Minibinder mutations against corrinoid adenosyltransferase

Target, corrinoid adenosyltransferase: MGHRLSKIYTRTGDSGTTGLGDGSRVPKDDLRIIALGDVDELNSIVGVLRSQISISDITDKAHWDKSLSLVQHWLFDLGGEVCIPNYNLLQPVCVEFLENEIDKMNEDLPMLKEFILPSGTLACSYAHQARAVCRRAERSLMTVHSRDQNIQATALQLLNRLSDWLFVASRTLQRAEGGSEVLWQKNINDTI

Starting minibinder: MSAHREFLDSITDRDVRRAIGAGVYRAILMDDDAREFLDEVIEVAGKLSPEELIEFIQRRANRR

The two are predicted to dock like this:
Amino acid sequence: MGHRLSKIYTRTGDSGTTGLGDGSRVPKDDLRIIALGDVDELNSIVGVLRSQISISDITDKAHWDKSLSLVQHWLFDLGGEVCIPNYNLLQPVCVEFLENEIDKMNEDLPMLKEFILPSGTLACSYAHQARAVCRRAERSLMTVHSRDQNIQATALQLLNRLSDWLFVASRTLQRAEGGSEVLWQKNINDTI
Amino acid sequence: MSAHREFLDSITDRDVRRAIGAGVYRAILMDDDAREFLDEVIEVAGKLSPEELIEFIQRRANRR
Repeated sequence: MGHRLSKIYTRTGDSGTTGLGDGSRVPKDDLRIIALGDVDELNSIVGVLRSQISISDITDKAHWDKSLSLVQHWLFDLGGEVCIPNYNLLQPVCVEFLENEIDKMNEDLPMLKEFILPSGTLACSYAHQARAVCRRAERSLMTVHSRDQNIQATALQLLNRLSDWLFVASRTLQRAEGGSEVLWQKNINDTI
Repeated sequence: MSAHREFLDSITDRDVRRAIGAGVYRAILMDDDAREFLDEVIEVAGKLSPEELIEFIQRRANRR
């Protein structure tokens, strides 16, 4: 009895269901559980990006780390909202912060005239990967909202804006490490 | 309205609300019983300050 309760595993989930925070039970592949997993993966790749920045030769590391720490905390709040239906935690300031950050970074970025590849330094590449995972998490969250109609607007706005922020961050990080964006080439097959 | 829902609706402290959300989320991520977690939080919530409750939530989540 006590060994089962004090172990890292239980056996509650072996039945193919899990409990939500409102006391209901759902299958382990419920739309909410899928969205929670996508948000968790997004938060994990943001953590990888933080680690990569910490060891890179980039100025303003403290600012990058603070911004990504805020994002990771807001993704935890988002996870709480998904697993507890009708339980709002996020406030509009999280979206406003990301918008202000995007605007600041864009002041120093040249207008893109070509397509870019999601490639470059490791920090840039992880930012691109995080953007793609963020967009998948947004689709999963929107699917929950379409079914249940109880995901608050700020939660959806957070993921939408975060994907924009990560795109702009990828460009900024690439240039902070002394490079420029990796460009798409129209006649690539001529280079074989 | 369930006892869990009534409890959740009664919490107004923003940091306590965030800690409860994080605790439930972590329980689900770790394939643990979110209902049992909440039952234990409800049991102690009236006896603890907001700061003490947040500490309890974190300790319970890490106990597994």

All structures and binding outcomes described here were computed, and none was measured.

1. Tyr25→Glu, Ile28→Val and Asp31→Leu were predicted to impair binding severely. In the starting design, these residues of the binder's second helix all met the target: Tyr25 lay against Leu36, Phe76, Gly79 and Cys83 and hydrogen-bonded to the Asp40 backbone, Ile28 touched Leu20, Leu36 and Cys83, and Asp31 paired with Lys28. The mutant could not be placed reliably, so its contacts were unknown. Losing hydrophobic bulk while bringing an acid near target Asp40 was a plausible cause. The starting design was kept.

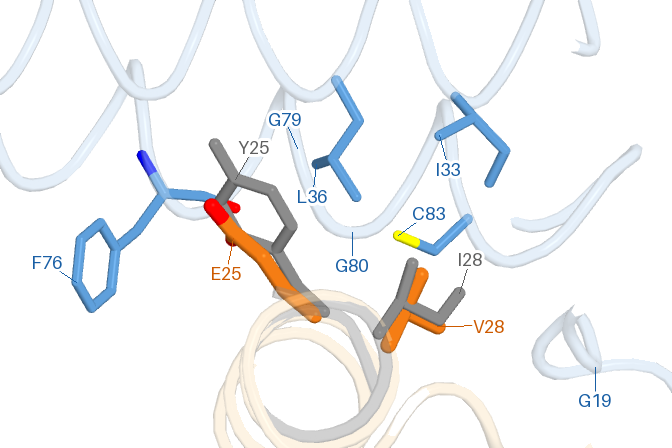
Tyr25→Glu and Ile28→Val near target Leu36, Phe76 and Cys83, with old side chains in gray, new ones in orange and target residues in blue. These views use one predicted model apiece and draw its polar contacts as dashes; the text counts only contacts that most of the models share.

2. Ile20→Trp, Asp32→Ser and Arg64→Tyr impaired predicted binding and were dropped. Binder Trp20 rested on target Tyr87, which isoleucine had only grazed, while loop position 32 stayed marginal. At the binder's C-terminus, Tyr64 lost the arginine's packing and hydrogen bond with target Ile8, and binder Arg5 lost its bond to target Asn86. These losses may have outweighed the added packing.

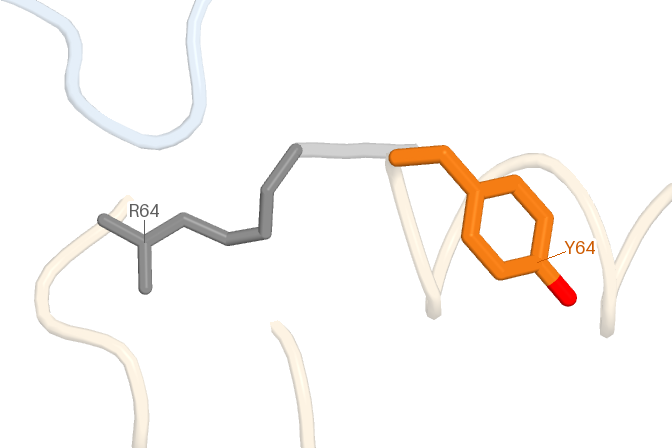
Arg64→Tyr, with the old binder superimposed on the new pose and no target residue near enough to draw.

3. Leu8→Val, alone in the first helix, was predicted to improve binding. Leucine had contacted target Tyr87, whereas valine met both Ile84 and Tyr87. Binder Ser2 gained a hydrogen bond to the target Asp22 backbone, and binder His4 settled against target Asp22 and Gly23, although contacts with target Asn86 and Gln91 were lost. The shorter hydrophobic side chain probably let the helix sit more snugly. This became the best design so far.

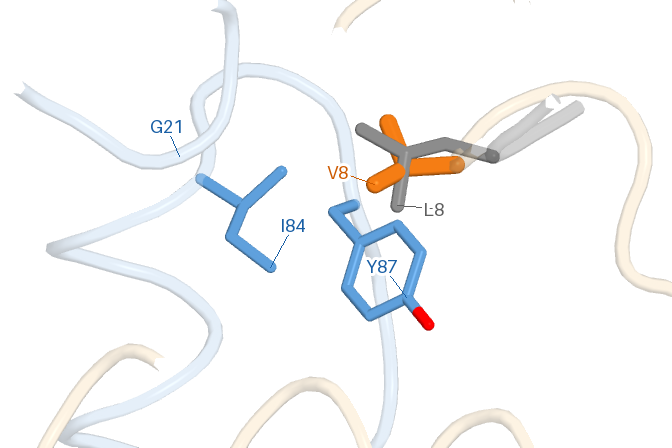
Leu8→Val beside target Gly21, Ile84 and Tyr87.

4. With Arg14→Tyr, Val24→Phe and Tyr25→Ile, all in the second helix, predicted binding was impaired. Binder Tyr14 reached target Leu89 and Gln91, where arginine had made little contact, and Phe24 extended valine's footprint to target Gly19, Leu20 and Cys83. Ile25 stayed against target Leu36 and Phe76 but lacked tyrosine's hydrogen bond to Asp40. The binder's loop at positions 32 and 33 also lost its links to target Gly19 and Arg25, suggesting that extra packing did not repay lost polar contacts. The trial 3 design stood.

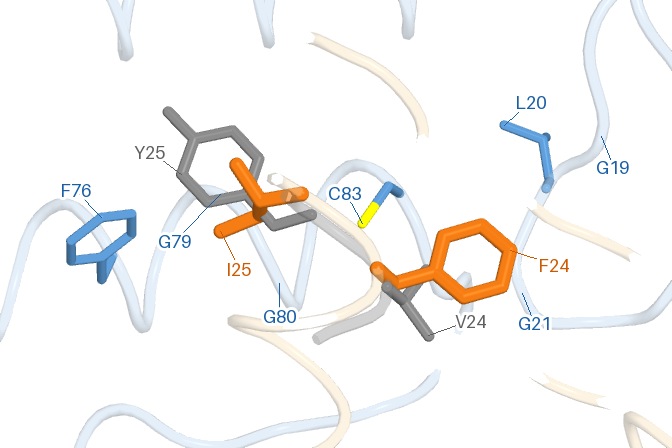
Tyr25→Ile and Val24→Phe among target Leu20, Gly21, Phe76 and Cys83.

5. Arg14→Pro, Tyr25→Arg and Glu36→Asp together were predicted to improve binding, and all were carried forward. Where tyrosine had bonded to the backbone of target Asp40, binder Arg25 formed a salt bridge with its side chain while still lying along target Phe76 and Gly79. Arginine's long stem and charged tip suit a nonpolar patch with an acid at its edge. Binder positions 14 and 36 had little contact before or after, making Arg25 the likeliest contributor, though it was not tested alone.

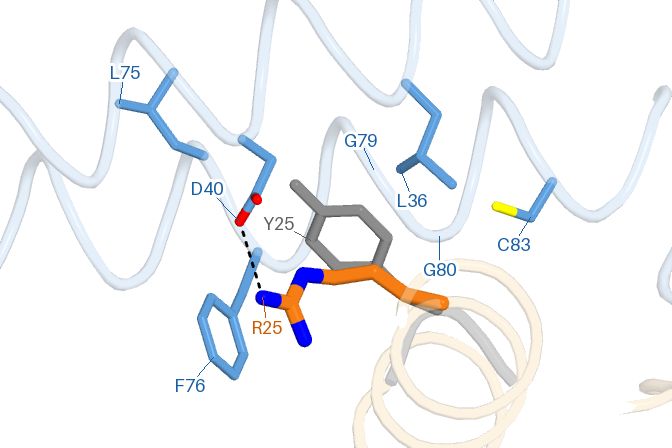
Tyr25→Arg with target Leu36, Asp40, Phe76 and Gly79.

6. Ser2→Asn, Arg5→Tyr and Glu40→Leu were predicted to impair binding. Binder Asn2 preserved serine's hydrogen bond to target Asp22, and binder position 40 made no lasting contact in either form. Tyr5 still leaned on target Asp22 but gave up arginine's hydrogen bond to the Pro85 backbone, which may have loosened the first helix. The trial 5 design remained the best design so far.

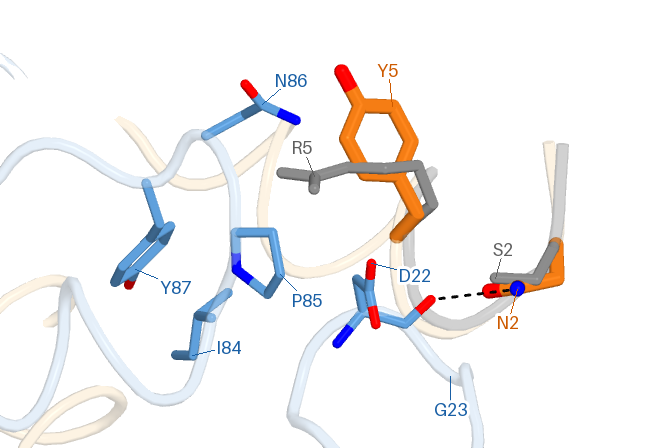
Arg5→Tyr and Ser2→Asn near target Asp22, Gly23 and Pro85.

7. Val8→Lys, Arg17→Asn and Arg63→Asn greatly impaired predicted binding and were discarded. Binder Lys8 bonded to the target Gly21 backbone but placed a charge against Ile84 and Tyr87, a surface probably better suited to valine. Asn17 held on to target Tyr87 without reaching the Asn88 backbone as arginine had, and position 63 lost only faint contacts. Binder His4 and Arg5 also stopped packing against target Gly23 and Asp22, consistent with a less settled first helix.

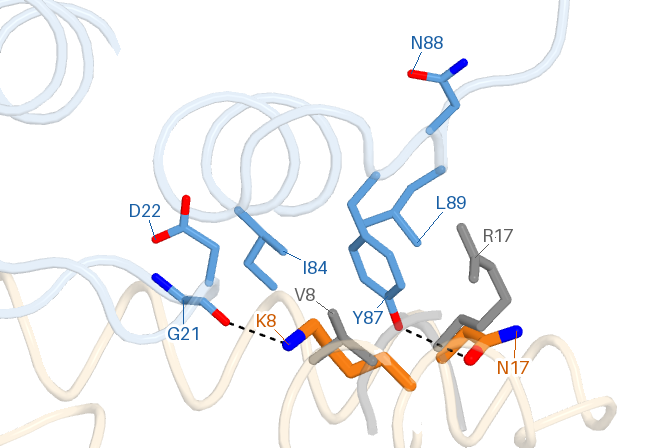
Val8→Lys and Arg17→Asn near target Gly21, Ile84, Tyr87 and Asn88.

8. For Val8→Asp, Arg25→His and Leu29→Gln, the prediction was strongly impaired binding. Binder Asp8 only brushed target Tyr87, and the first helix lost contacts with target Asp22, Gly23 and Pro85. His25 and Gln29 both hydrogen-bonded to target Asp40, but arginine's salt bridge and its contact with target Phe76 were gone, as was leucine's contact with target Leu36. Neutral hydrogen bonds may have been poor substitutes, although position 8 could equally have been responsible. None of the mutations was kept.

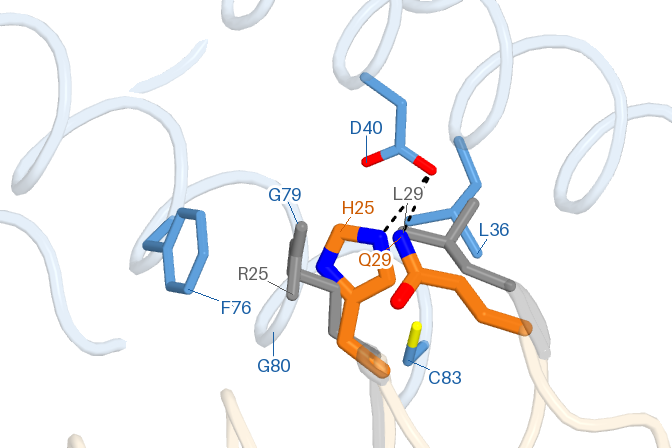
Arg25→His and Leu29→Gln around target Leu36, Asp40 and Phe76.

9. Arg18→Lys, Ile28→Leu and Leu29→Glu were predicted to impair binding sharply. Binder Lys18 retained the salt bridge to target Asp77, and Leu28 kept target Leu36 and Cys83 while exchanging Leu20 for Thr18. The clearest change was at position 29, where leucine had covered target Leu36 and Asp40 and glutamate made no stable contact, perhaps because Asp40 repelled it. The trial 5 design again stood.

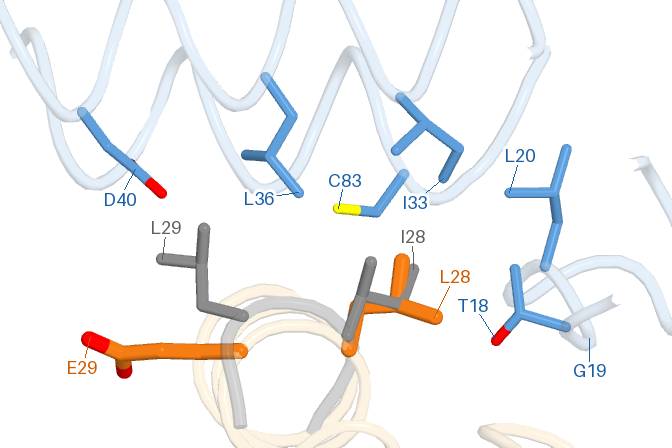
Ile28→Leu and Leu29→Glu near target Thr18, Leu20, Leu36 and Asp40.

10. Arg35→Thr, Leu38→Met and Lys47→Gln, all in the third helix, improved predicted binding. Binder Arg35 had lain against target Arg25, putting like charges together, and Thr35 replaced that likely repulsion with a hydrogen bond. Met38 covered target Gly21 as leucine had, and position 47 stayed out of the interface. Binder Arg5 also gained a salt bridge and a backbone hydrogen bond with target Asp22, while binder Asp31 lost its pairing with target Lys28. Charge relief was a reasonable explanation, but no variant isolated it. This became the best design so far.

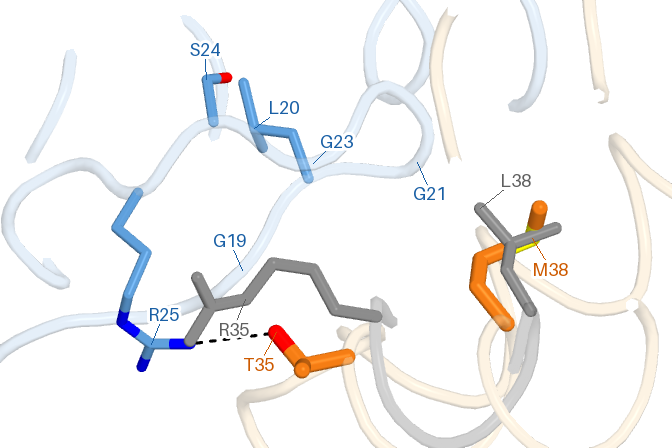
Arg35→Thr and Leu38→Met beside target Gly21, Gly23 and Arg25.

11. Val24→Thr, Leu29→Lys and Asp31→Thr were predicted to impair binding greatly and were not retained. Binder Thr24 lost valine's contact with target Gly21 and brought a hydroxyl to the nonpolar Cys83 and Ile84. Lys29 formed a salt bridge with target Asp40 but abandoned Leu36, while position 31 remained peripheral. The new ion pair apparently could not offset a less hydrophobic face on the second helix.

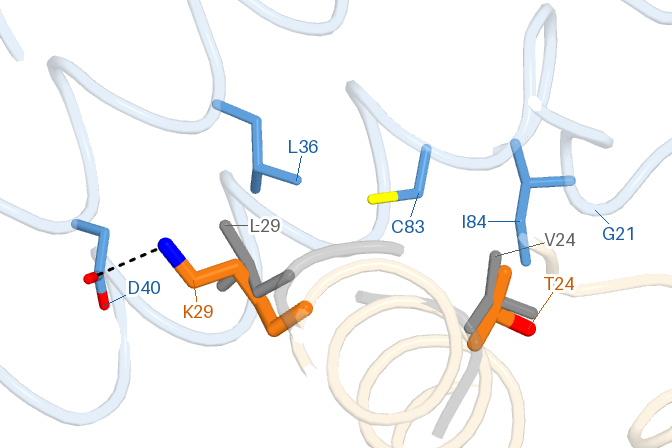
Val24→Thr and Leu29→Lys with target Gly21, Leu36, Asp40, Cys83 and Ile84.

12. Combining Arg5→Tyr, Val24→Phe and Met38→Val severely impaired predicted binding. Binder Tyr5 stayed against target Asp22 but lost arginine's polar bonds to Asp22 and Pro85. Val38, shorter than methionine, no longer reached target Gly21. Phe24 picked up target Leu20 while binder Ile28 lost it, so the ring may simply have displaced a neighbor. The trial 10 design was kept.

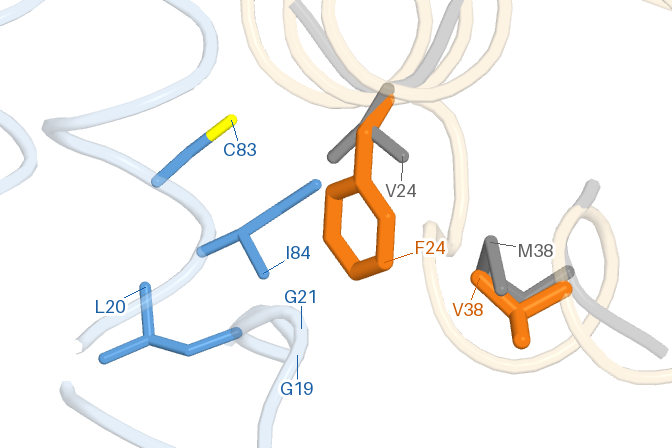
Val24→Phe and Met38→Val near target Leu20, Gly21, Cys83 and Ile84.

13. Arg25→Lys, Asp33→Ile and Thr35→Val were predicted to impair binding by a wide margin. Binder Lys25 lay across target Leu36, Phe76 and Gly79 without forming the salt bridge to Asp40, so positive charge alone did not reproduce arginine's contacts. In the binder's loop, Ile33 kept only target Thr12, losing the hydrogen bonds to target Thr18 and Gly19 and the salt bridge to target Arg25. Val35 lacked threonine's hydroxyl and also let go of that arginine. Removing this polar network was probably costly, and the mutations were dropped.

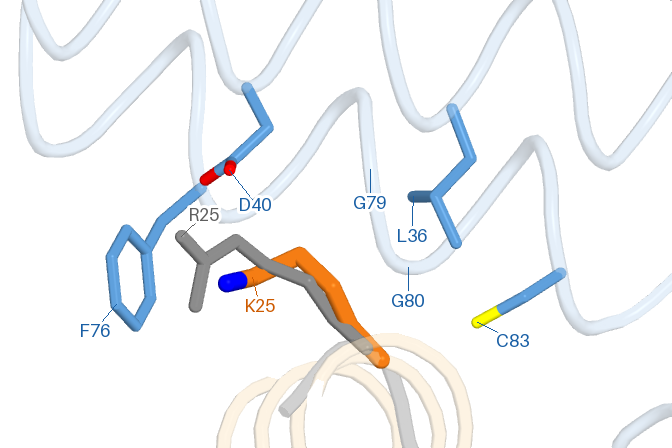
Binder Arg25→Lys among target Leu36, Asp40, Phe76 and Gly79.

14. After His4→Ser, Ile20→Trp and Gly21→Phe, predicted binding was heavily impaired. Binder Ser4 traded histidine's packing for hydrogen bonds to the target backbone from Gly21 to Gly23, and Trp20 stayed marginal. Binder Phe21 pressed against target Gly80, Glu81, Ile84, Tyr87 and Leu89, a surface glycine had only skimmed. These gains did not explain the result, but binder Arg5 lost hydrogen bonds and Val8 lost target Ile84, hinting that added bulk disturbed the fit. The best design so far was unchanged.

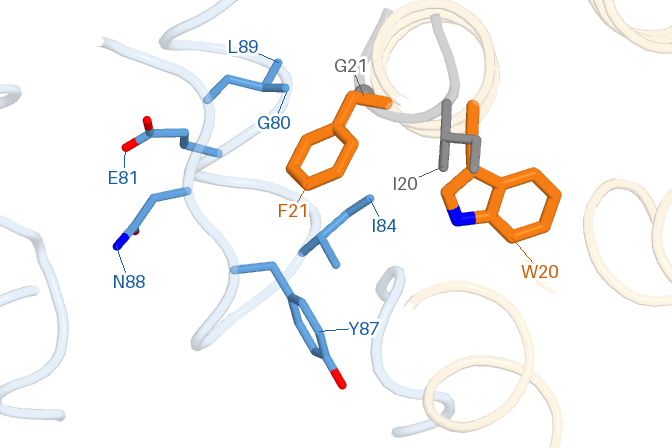
Binder Gly21→Phe and Ile20→Trp near target Gly80, Glu81, Ile84, Tyr87 and Leu89.

15. Leu29→Lys, Ala34→Ser and Thr35→Asn were predicted to impair binding strongly and were set aside. As in trial 11, binder Lys29 paired with target Asp40 at the expense of Leu36. Ser34 bonded to the target Gly19 backbone, as alanine's main chain had, but Asn35 lost threonine's hydrogen bond to target Arg25. Binder Val8, Val24 and Ile28 also shed contacts, so poorer hydrophobic packing may have contributed.

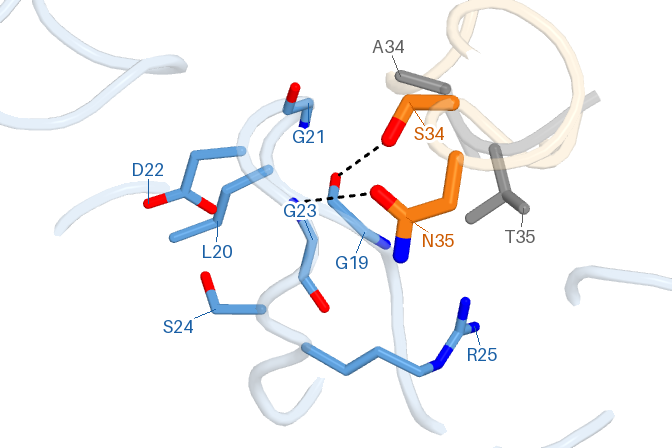
Ala34→Ser and Thr35→Asn beside the target segment from Gly19 to Arg25.

The best design overall came from trial 10 and was predicted to bind far better than the starting design. It carried Leu8→Val, Arg14→Pro, Tyr25→Arg, Arg35→Thr, Glu36→Asp, Leu38→Met and Lys47→Gln.

Final minibinder: MSAHREFVDSITDPDVRRAIGAGVRRAILMDDDATDFMDEVIEVAGQLSPEELIEFIQRRANRR

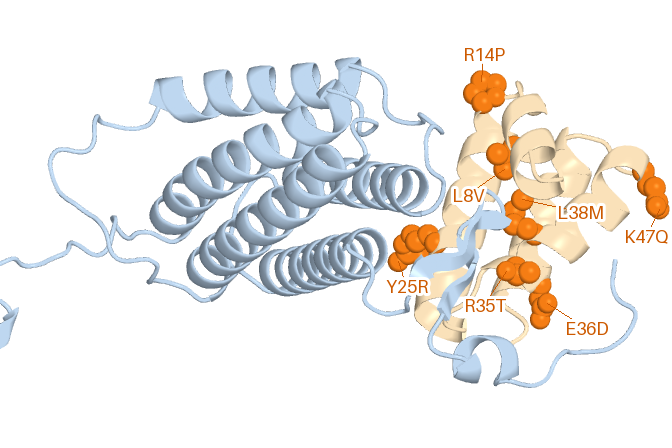
The whole final complex, with the target in pale blue, the binder in pale orange and side chains that differ from the start as orange spheres.

Only Leu8→Val was tested alone, so the other preferences are inferences from grouped mutations. The predictions favored moderately sized hydrophobic side chains on the binder: Val8 against target Ile84 and Tyr87, Val24 against target Gly21, Cys83 and Ile84, Ile28 and Leu29 around target Leu36, and a residue as long as methionine or leucine at position 38 to reach target Gly21.

Around these, they favored polar partners for the target's charges: binder Arg25 for target Asp40, Arg5 for target Asp22, Arg18 for target Asp77, Asp32 for target Lys28, and Asp33 and Thr35 for target Arg25. Binder Arg17 held target Tyr87 and Asn88, and binder residues 32 to 34 hydrogen-bonded to the target strand at Thr18 and Gly19.

The predictions disfavored designs with a charge at binder position 8, a polar or charged residue at 29, tyrosine at 5, or large aromatics at 20, 21 or 24, and they suggested keeping positive charge away from target Arg25. They generally favored preserving the existing packing and polar bonds over adding new contacts at their expense.